Sequence variants of a minibinder against a Cd(II)/Pb(II)-responsive transcriptional regulator

The target, a Cd(II)/Pb(II)-responsive transcriptional regulator from Gammaproteobacteria: MRIGELARQTGFSQETIRHYERIGLIPAPARGESNYRTYGPEAANRLQFIANCRALDMTLSEIRRLLSLRDDPAARCGAASELVSDHLNHVRARIGELQQLAEQLEVIESQCQADADTTDCGILNELDRMGPVGRDDAESSHVPGSHGPIP

The starting design, a 93-residue minibinder: HYSFNDFGDAPYAIARDAADELLEQFEQRVEADPGAAEALKAEYRRKLEEVLARFRARMEASGKFNEKAEAFISFMRERFESYMNYFEQKYSQ

In silico complex, binder last:
């Protein structure tokens, strides 16, 4: 198939497909009639695999390593399992930081009486008196929601 | 919902892949010298901002700079910081 059909099937733009070819994530296509790029069904499958890895927030280096293992018919789950486990550890560290933030907000929320005016609001008073949160400790910097929706 | 890493537009993929290459370099350097982590974070924040500036310029030149592109920039900064902190912690032990 030509690059236009590959783009339609995979949801990638043609420029993105050429980018992935350029950086070696997909193999160079065969040249067909009139020197057009011609892709087989394996290119579409490989692009979908890359898409799935990106949906899990995997880095380019992680994707390269997983593709390398997938391309080796003798490779087994051990190397892939170790790589996915390391990525999962990063994801869990981000979840832990968000959980700590949620606990801090729960404490602040519990200080509010719903009918109090703003001069007596525990939430506003606590936020006014708080010092910098987590900024002086570089090892525990702010972590946003990793794959949450963003408007 | 969808990921900002969706596959419809090349400027996003190119910027994300460039940032990931910076993260690979950062990991190698912090592994080799964990005591330099703070200086390395400052250096790689500047490098990321160069990547994001090129992304912004490309989106502006094509008339595609919008709230999605702004959210992507914010997401990339936060993701990059998260990975740098993770790698620092991983190799400080």
């Amino acid at each position: 198939m030509r690059i236009g059909e590959l783009a339609r099937q995979t949801g990638f733009s043609q420029e993105t497909i050429r980018h992935y070819e350029r950086i070696g994530l997909i193999p160079a296509p065969a040249r067909g009639e009139s020197n057009y790029r011609t892709y087989g069904p394996e290119a579409a499958n490989r692009l979908q695999f890359i898409a799935n890895c990106r949906a899990l927030d995997m880095t380019l280096s992680e994707i390269r390593r997983l593709l390398s293992l997938r391309d080796d018919p003798a490779a087994r789950c051990g190397a892939a399992s170790e790589l996915v486990s390391d990525h999962l550890n990063h994801v869990r560290a981000r979840i832990g930081e968000l959980q700590q933030l949620a606990e801090q907000l729960e404490v602040i929320e519990s200080q509010c009486q719903a009918d109090a005016d703003t001069t007596d609001c525990g939430i506003l008073n606590e936020l006014d008196r708080m010092g910098p949160v987590g900024r002086d400790d570089a090892e525990s910097s702010h972590v946003p929601g990793s794959h949450g929706p963003i408007p | 919902h969808y990921s900002f890493n969706d596959f419809g537009d090349a400027p996003y993929a190119i910027a994300r892949d460039a940032a990931d290459e910076l993260l690979e370099q950062f990991e190698q350097r912090v592994e080799a010298d964990p005591g330099a982590a703070e200086a390395l974070k400052a250096e790689y924040r500047r490098k990321l901002e160069e990547v994001l500036a090129r992304f912004r310029a490309r989106m502006e030149a094509s008339g595609k700079f919008n709230e999605k592109a702004e959210a992507f920039i914010s997401f990339m900064r936060e993701r990059f910081e998260s990975y740098m902190n993770y790698f620092e912690q991983k190799y400080s032990q």

The site had three parts. Target F12, E15, T16 and H19 met the binder's opening loop and first helix. Target R54, D57, T59 and L60 formed a central stretch, approached by the first and third helices. The target helix carrying D86, H87, H90 and R94 lay against the binder's third helix.

All structures and binding effects described here were computed, not measured. Each variant was compared with the parent, meaning the best design up to that point, and every mutation was in the binder.

1. The predicted outcome of Y to N at position 83 was a loss of binding. The tyrosine had rested against target T59 and H90 and hydrogen-bonded to H87, whereas asparagine made only a hydrogen bond to H90. The binder shifted, losing its S82 hydrogen bond to target H90 and its R79 packing against target D57. The large ring probably bridged two parts of the site that a short side chain could not span. The parent was kept.

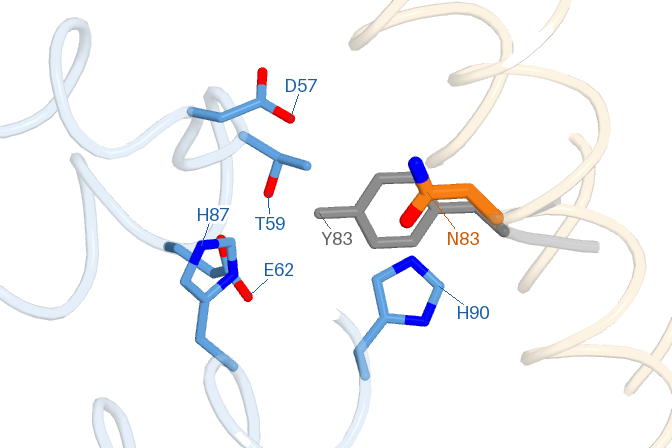
Y to N at position 83, with the old side chain in gray, the new one in orange, and target D57, T59, E62, H87 and H90 in blue. Each close-up shows one of several predicted models, with close polar atoms joined by dashes; the text goes by what most predictions agree on, which may be fewer bonds.

2. What R to L at position 16 produced was tighter predicted binding. Arginine had formed a salt bridge with target D57, but also sat near the like charge of target R54. Leucine lay against R54 instead, suggesting that nonpolar contact without repulsion was worth more than the bridge. As the binder resettled, its D17 reached target I23, while its R79 stopped packing against target D57 and its K90 lost a salt bridge to target D86. This variant became the parent.

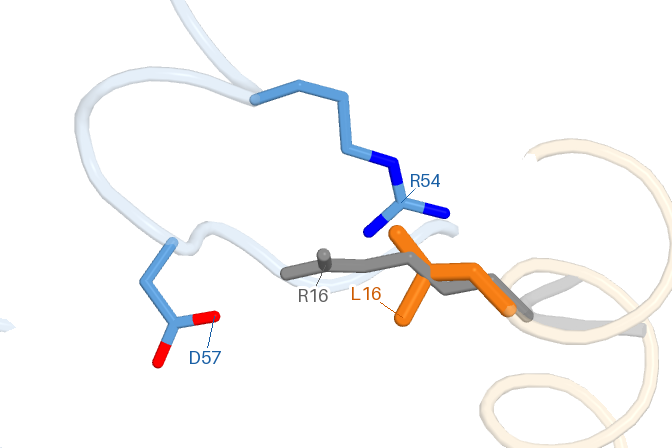
R to L at position 16, with target R54 and D57.

3. The variant with L to W at position 16 and Y to H at position 86 was expected to bind more weakly than the parent. Tryptophan only grazed target R54 and D57. Histidine kept the tyrosine's contact with target H90, but not its contact with N89 or its hydrogen bond to the D86 backbone. The pose moved, restoring the binder's K90 salt bridge but breaking a backbone hydrogen bond between binder G8 and target S13. This comparison could not separate the two mutations, and neither was kept.

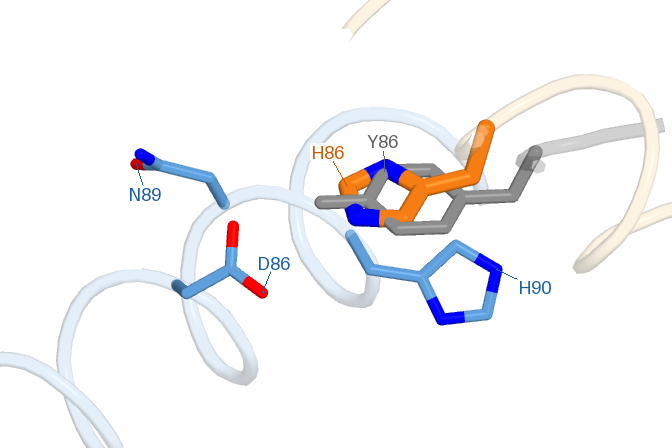
Y to H at position 86, with target D86, N89 and H90.

4. Predicted affinity after R to L at position 58 stood about level with that of the parent. The salt bridge to target E15 disappeared and leucine found no lasting partner, while binder K90 regained its bridge to target D86. The E15 pairing may have been worth little, as is common when water competes for charged groups, or the two changes may have offset each other. The parent stayed.

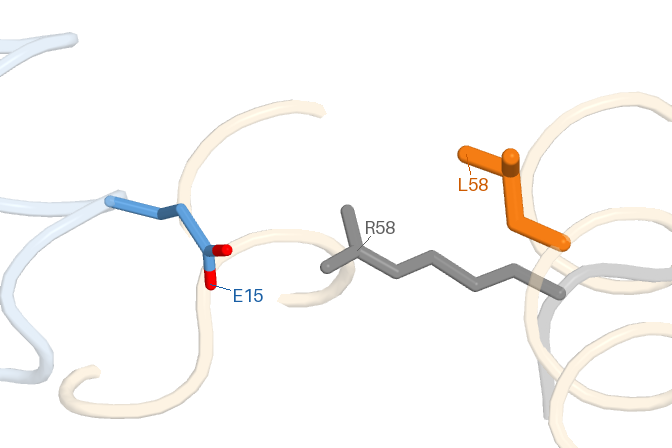
R to L at position 58, with target E15.

5. With A to N at position 10, R to N at position 58 and R to Y at position 79, modelled binding suffered badly. The binder could not be placed reliably, so its new contacts were unknown. In the parent, A10 had nestled against target E15 and hydrogen-bonded through its backbone to T16, while R58 and R79 had paired with target E15 and D57, respectively. Crowding at position 10 or loss of the D57 pairing could have contributed. All three mutations were dropped.

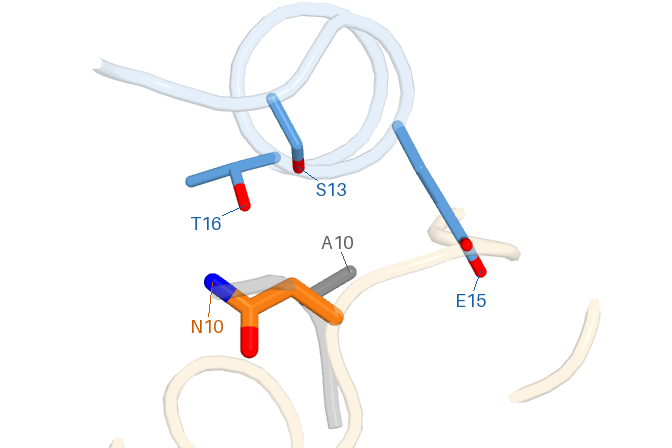
A to N at position 10, with the variant laid onto the parent's pose beside target S13, E15 and T16.

6. The computed outcome of S to E at position 62 and F to R at position 75 was a gain in binding. Position 62 had no persistent target contact before or after, and position 75 only brushed target D57 with either side chain. The binder shifted, and its D17 lost contact with target I23. These contacts did not explain the gain, and neither mutation could be credited alone. Both passed into the new parent.

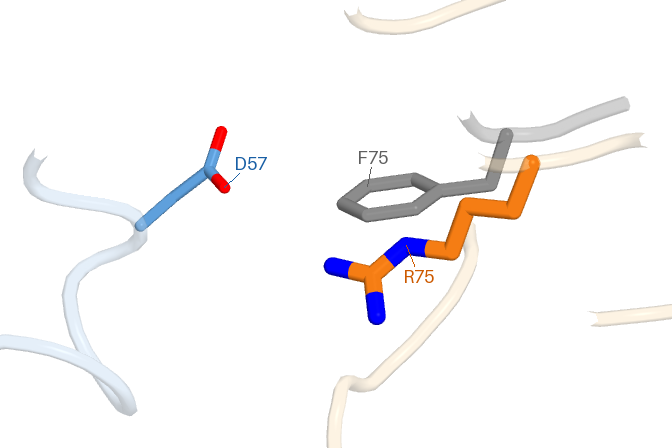
F to R at position 75, with target D57.

7. What R to K at position 79 produced was much weaker predicted binding. Like arginine, lysine formed a salt bridge with target D57 and lay near target R54. However, the pose changed, separating binder F7 from target A51 and breaking the hydrogen bond from binder Y83 to the target D57 backbone. Arginine's longer reach and broad guanidinium group may have held an alignment that charge alone could not, although the local contacts hardly accounted for so large a loss. R79 was retained.

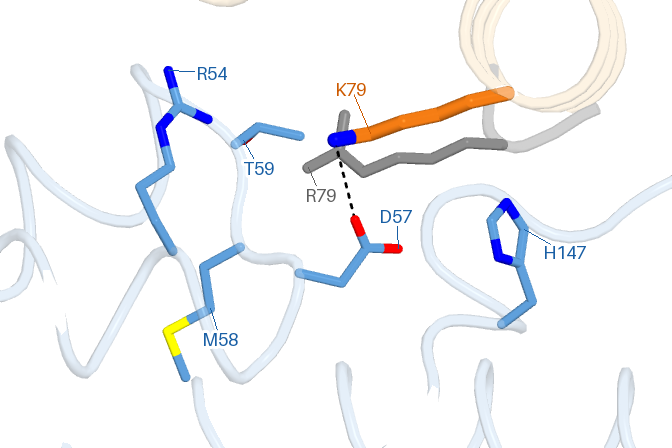
R to K at position 79, with target R54, D57, M58 and T59.

8. The variant with F to Y at position 7 and Y to T at position 83 was expected to bind less tightly than the parent. Position 7 stayed against target A51 but exchanged R54 for F12. Threonine at 83 touched target H90 alone, giving up the T59 contact and the hydrogen bonds to H87 and the D57 backbone. This echoed variant 1, though the added hydroxyl at position 7 might also have mattered. The parent was unchanged.

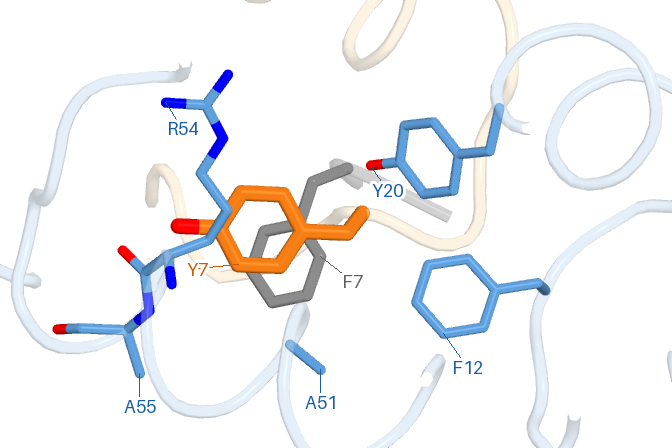
F to Y at position 7, with target F12, Y20, A51, R54 and A55.

9. Computed affinity after D to H at position 20 and E to F at position 78 stood far below that of the parent, and no trustworthy complex emerged. Binder D20 had formed a salt bridge with target R54, fitted against T59 and L60, and hydrogen-bonded to the L60 backbone. Binder E78 had held no stable contact. Replacing a compact carboxylate that served both a charge and a backbone group therefore seemed the likelier cause, though it was not isolated. The variant was set aside.

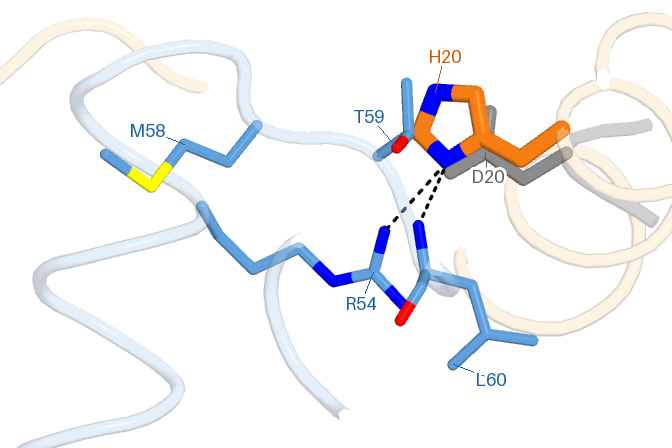
D to H at position 20, with target R54, M58, T59 and L60.

10. With A to R at position 10 and E to K at position 24, predicted binding fell sharply. Arginine kept none of alanine's hold on target E15 and T16, and position 24 went from skimming target S61 to skimming Q100. In the altered pose, binder F7 left target A51 and R54, and binder R58 lost target E15. A long side chain may not have fitted where alanine had approached so closely, but the charge reversal at 24 could have shared the blame. Neither was carried forward.

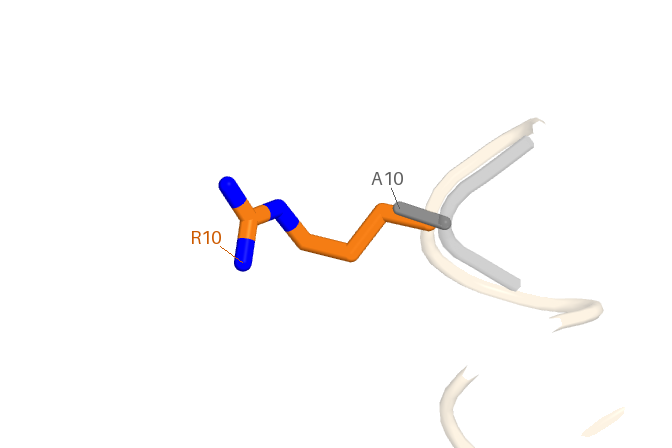
A to R at position 10, with the parent laid onto the variant's pose and no target residue near enough to draw.

11. The modelled outcome of E to I at position 24 and E to Q at position 78 was a loss of binding. Isoleucine made fuller contact with target S61, glutamine made a glancing one with target I150, and binder D17 traded packing against target L60 for H19. The contacts offered no clear reason for the decline, and the parent was kept.

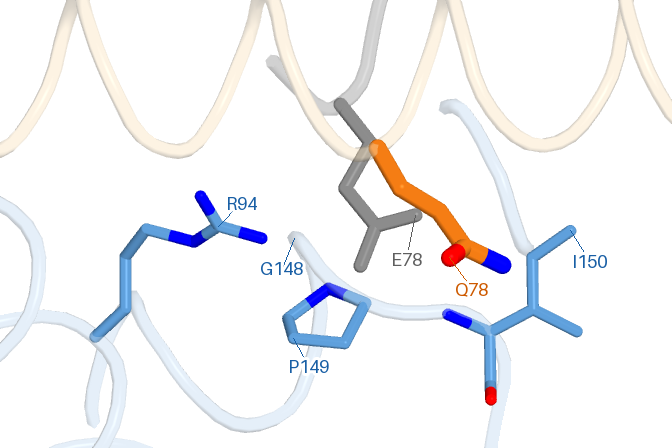
E to Q at position 78, with target R94, G148, P149 and I150.

12. What G to D at position 8 and D to Y at position 17 produced was far weaker computed binding. Aspartate at 8 touched target F12 and kept the backbone hydrogen bond to T16, but lost glycine's bonds to S13. Tyrosine at 17 gave up the hydrogen bond to target H19 and the salt bridge to R54, instead bonding to Y20 and lying against Y20, I23, L25, R54 and L60. The binder moved, perhaps to accommodate the ring, and the wider contact may have cost it polar pairings. The effects could not be separated, and both mutations were discarded.

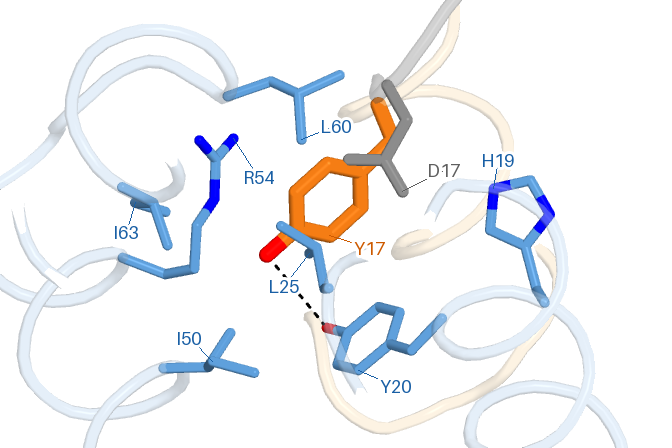
D to Y at position 17, with target H19, Y20, L25, R54 and L60.

13. The variant with Q to E at position 25 was expected to bind about as tightly as the parent. Neither side chain engaged the target consistently, so the added charge probably had little to act on. Binder D17 picked up packing against target H19 without evident benefit. The mutation was not adopted.

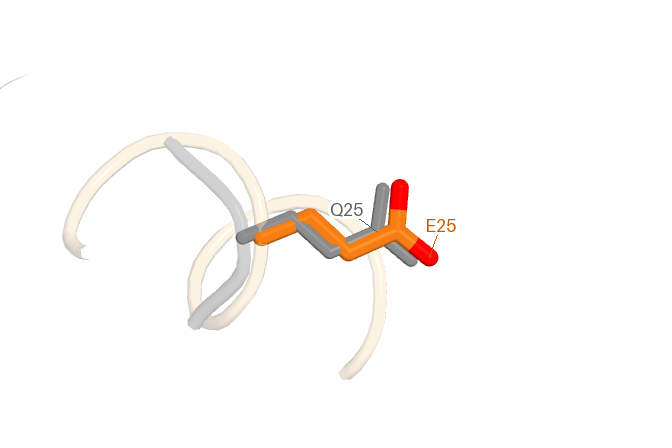
Q to E at position 25, with no target residue near enough to draw.

14. Predicted affinity after D to L at position 20, E to L at position 21 and R to K at position 79 stood far below that of the parent. No dependable pose was obtained. Leucine at 20 could not have supplied aspartate's salt bridge to target R54 or its side-chain hydrogen bond, while binder E21 had only lightly touched target L60. Since lysine at 79 had been very costly alone, the leucines' share was unknown. The parent stayed.

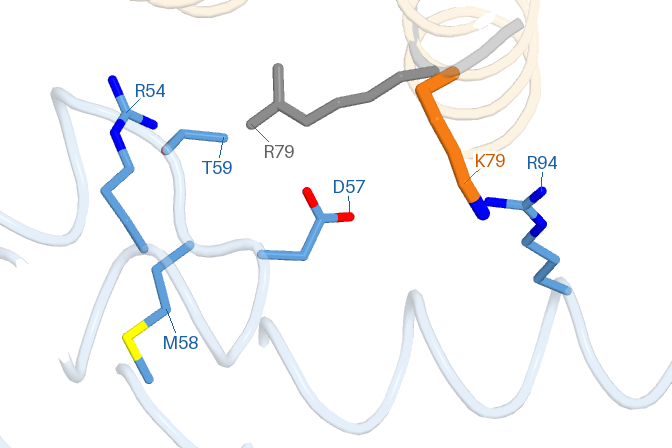
R to K at position 79, with the variant laid onto the parent's pose beside target R54, D57, M58, T59 and R94.

15. With Y to H at position 86 alone, modelled binding was essentially unaffected. Histidine again kept target H90 while losing N89 and the hydrogen bond to the D86 backbone. Binder D17 gained packing against target H19 and I23, and binder F7 lost target A51. The tyrosine's extra contacts thus appeared dispensable, which pointed to tryptophan as the problem in variant 3, although that variant had a different parent. Y86 remained.

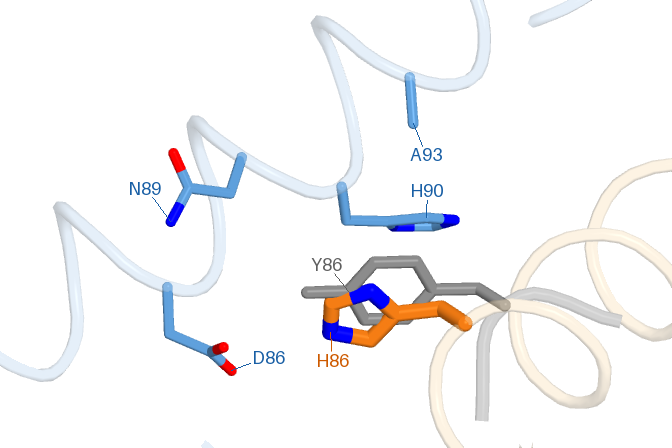
Y to H at position 86, with target D86, N89, H90 and A93.

16. The predicted outcome of K to L at position 90 was no real change in binding. Lysine had only a marginal contact with target D86 in this parent, and leucine made no regular contact. Binder Y86 lost its bond to the target D86 backbone, while binder D17 gained packing against target H19. This edge of the interface seemed to contribute little, and the parent was kept.

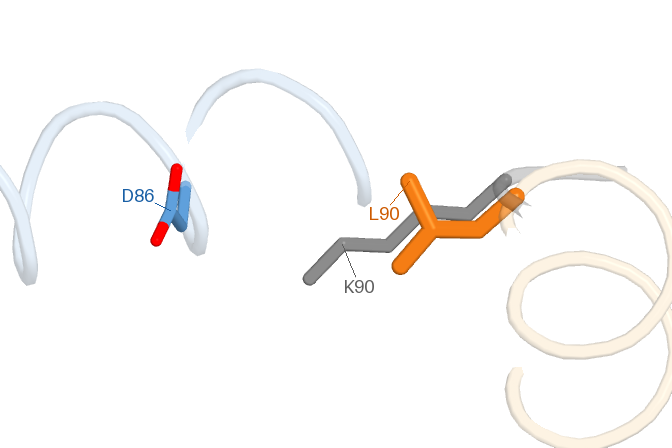
K to L at position 90, with target D86.

17. What G to K at position 8, D to T at position 17 and E to R at position 78 produced was tighter predicted binding. Lysine preserved backbone hydrogen bonds to target S13 and T16, lay along G11 and F12, and added a bond to the T10 backbone. Threonine kept the hydrogen bond to target H19 and touched I23, giving up the R54 salt bridge and the L60 contact. Position 78 still had no settled partner, and binder A13 came against target T16. A fuller grip on the target loop was a plausible cause, but no mutation was isolated. All three entered the parent.

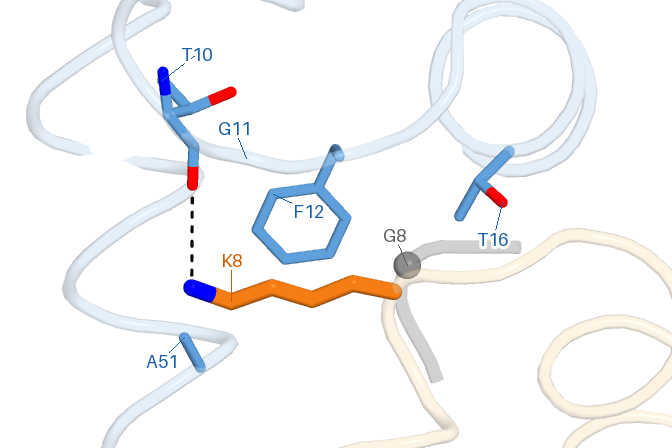
G to K at position 8, with target T10, G11, F12, T16 and A51.

18. The variant with L to R at position 16 and E to V at position 24 was expected to bind far more weakly than the parent. Its placement on the target was too uncertain to interpret. It removed the leucine that had rested against target R54 and presumably restored the repulsion relieved in variant 2. Binder E24 had scarcely reached target S61, yet its replacement might also have contributed. Neither mutation was kept.

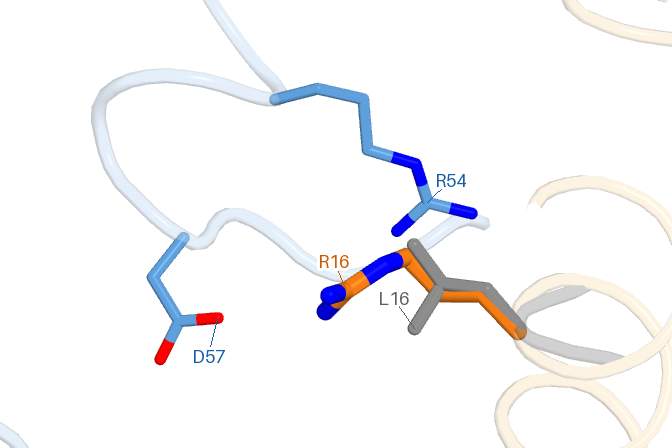
L to R at position 16, with the variant laid onto the parent's pose beside target R54 and D57.

The best design overall was variant 17: HYSFNDFKDAPYAIALTAADELLEQFEQRVEADPGAAEALKAEYRRKLEEVLARFRARMEAEGKFNEKAEAFISRMRRRFESYMNYFEQKYSQ

It differed from the start by carrying K8, L16, T17, E62, R75 and R78. Its interface was modelled with confidence, and its predicted binding was far better than that of the starting design.

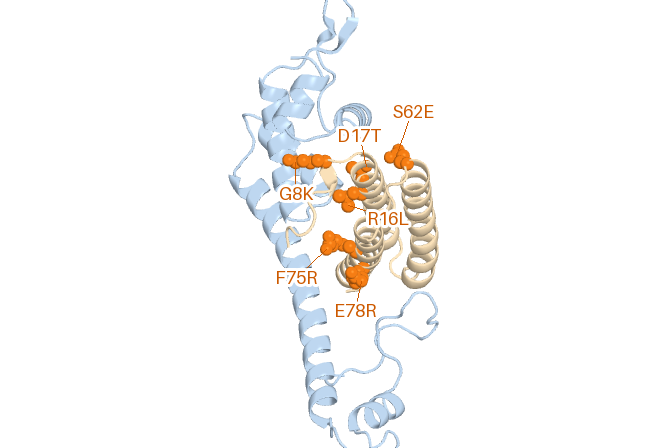
The whole final complex, with the target in pale blue, the binder in pale orange, and side chains that differ from the start as orange spheres.

At the centre of the site, the predictions favored aspartate at binder position 20, pairing with target R54 and the L60 backbone, and leucine at 16, resting against R54 without repelling it. They favored arginine at 79 for target D57, with lysine a poor substitute, and tyrosine over short polar residues at 83, spanning target T59 and H90.

Toward the target's N-terminus, the preferred binder had phenylalanine at 7, a small alanine at 10, and a backbone at 8 bonded to target S13 and T16. Lysine at 8 and a small hydrogen-bonding threonine at 17 were favored in combination with R78. Binder E62 and R75 were likewise supported only as a pair, while positions 25, 58, 86 and 90 tolerated the single mutations tried. On the less certain evidence of combined mutations, the predictions argued against bulk at 10 or 17, tryptophan at 16, and replacement of the acidic residues at 20 and 24.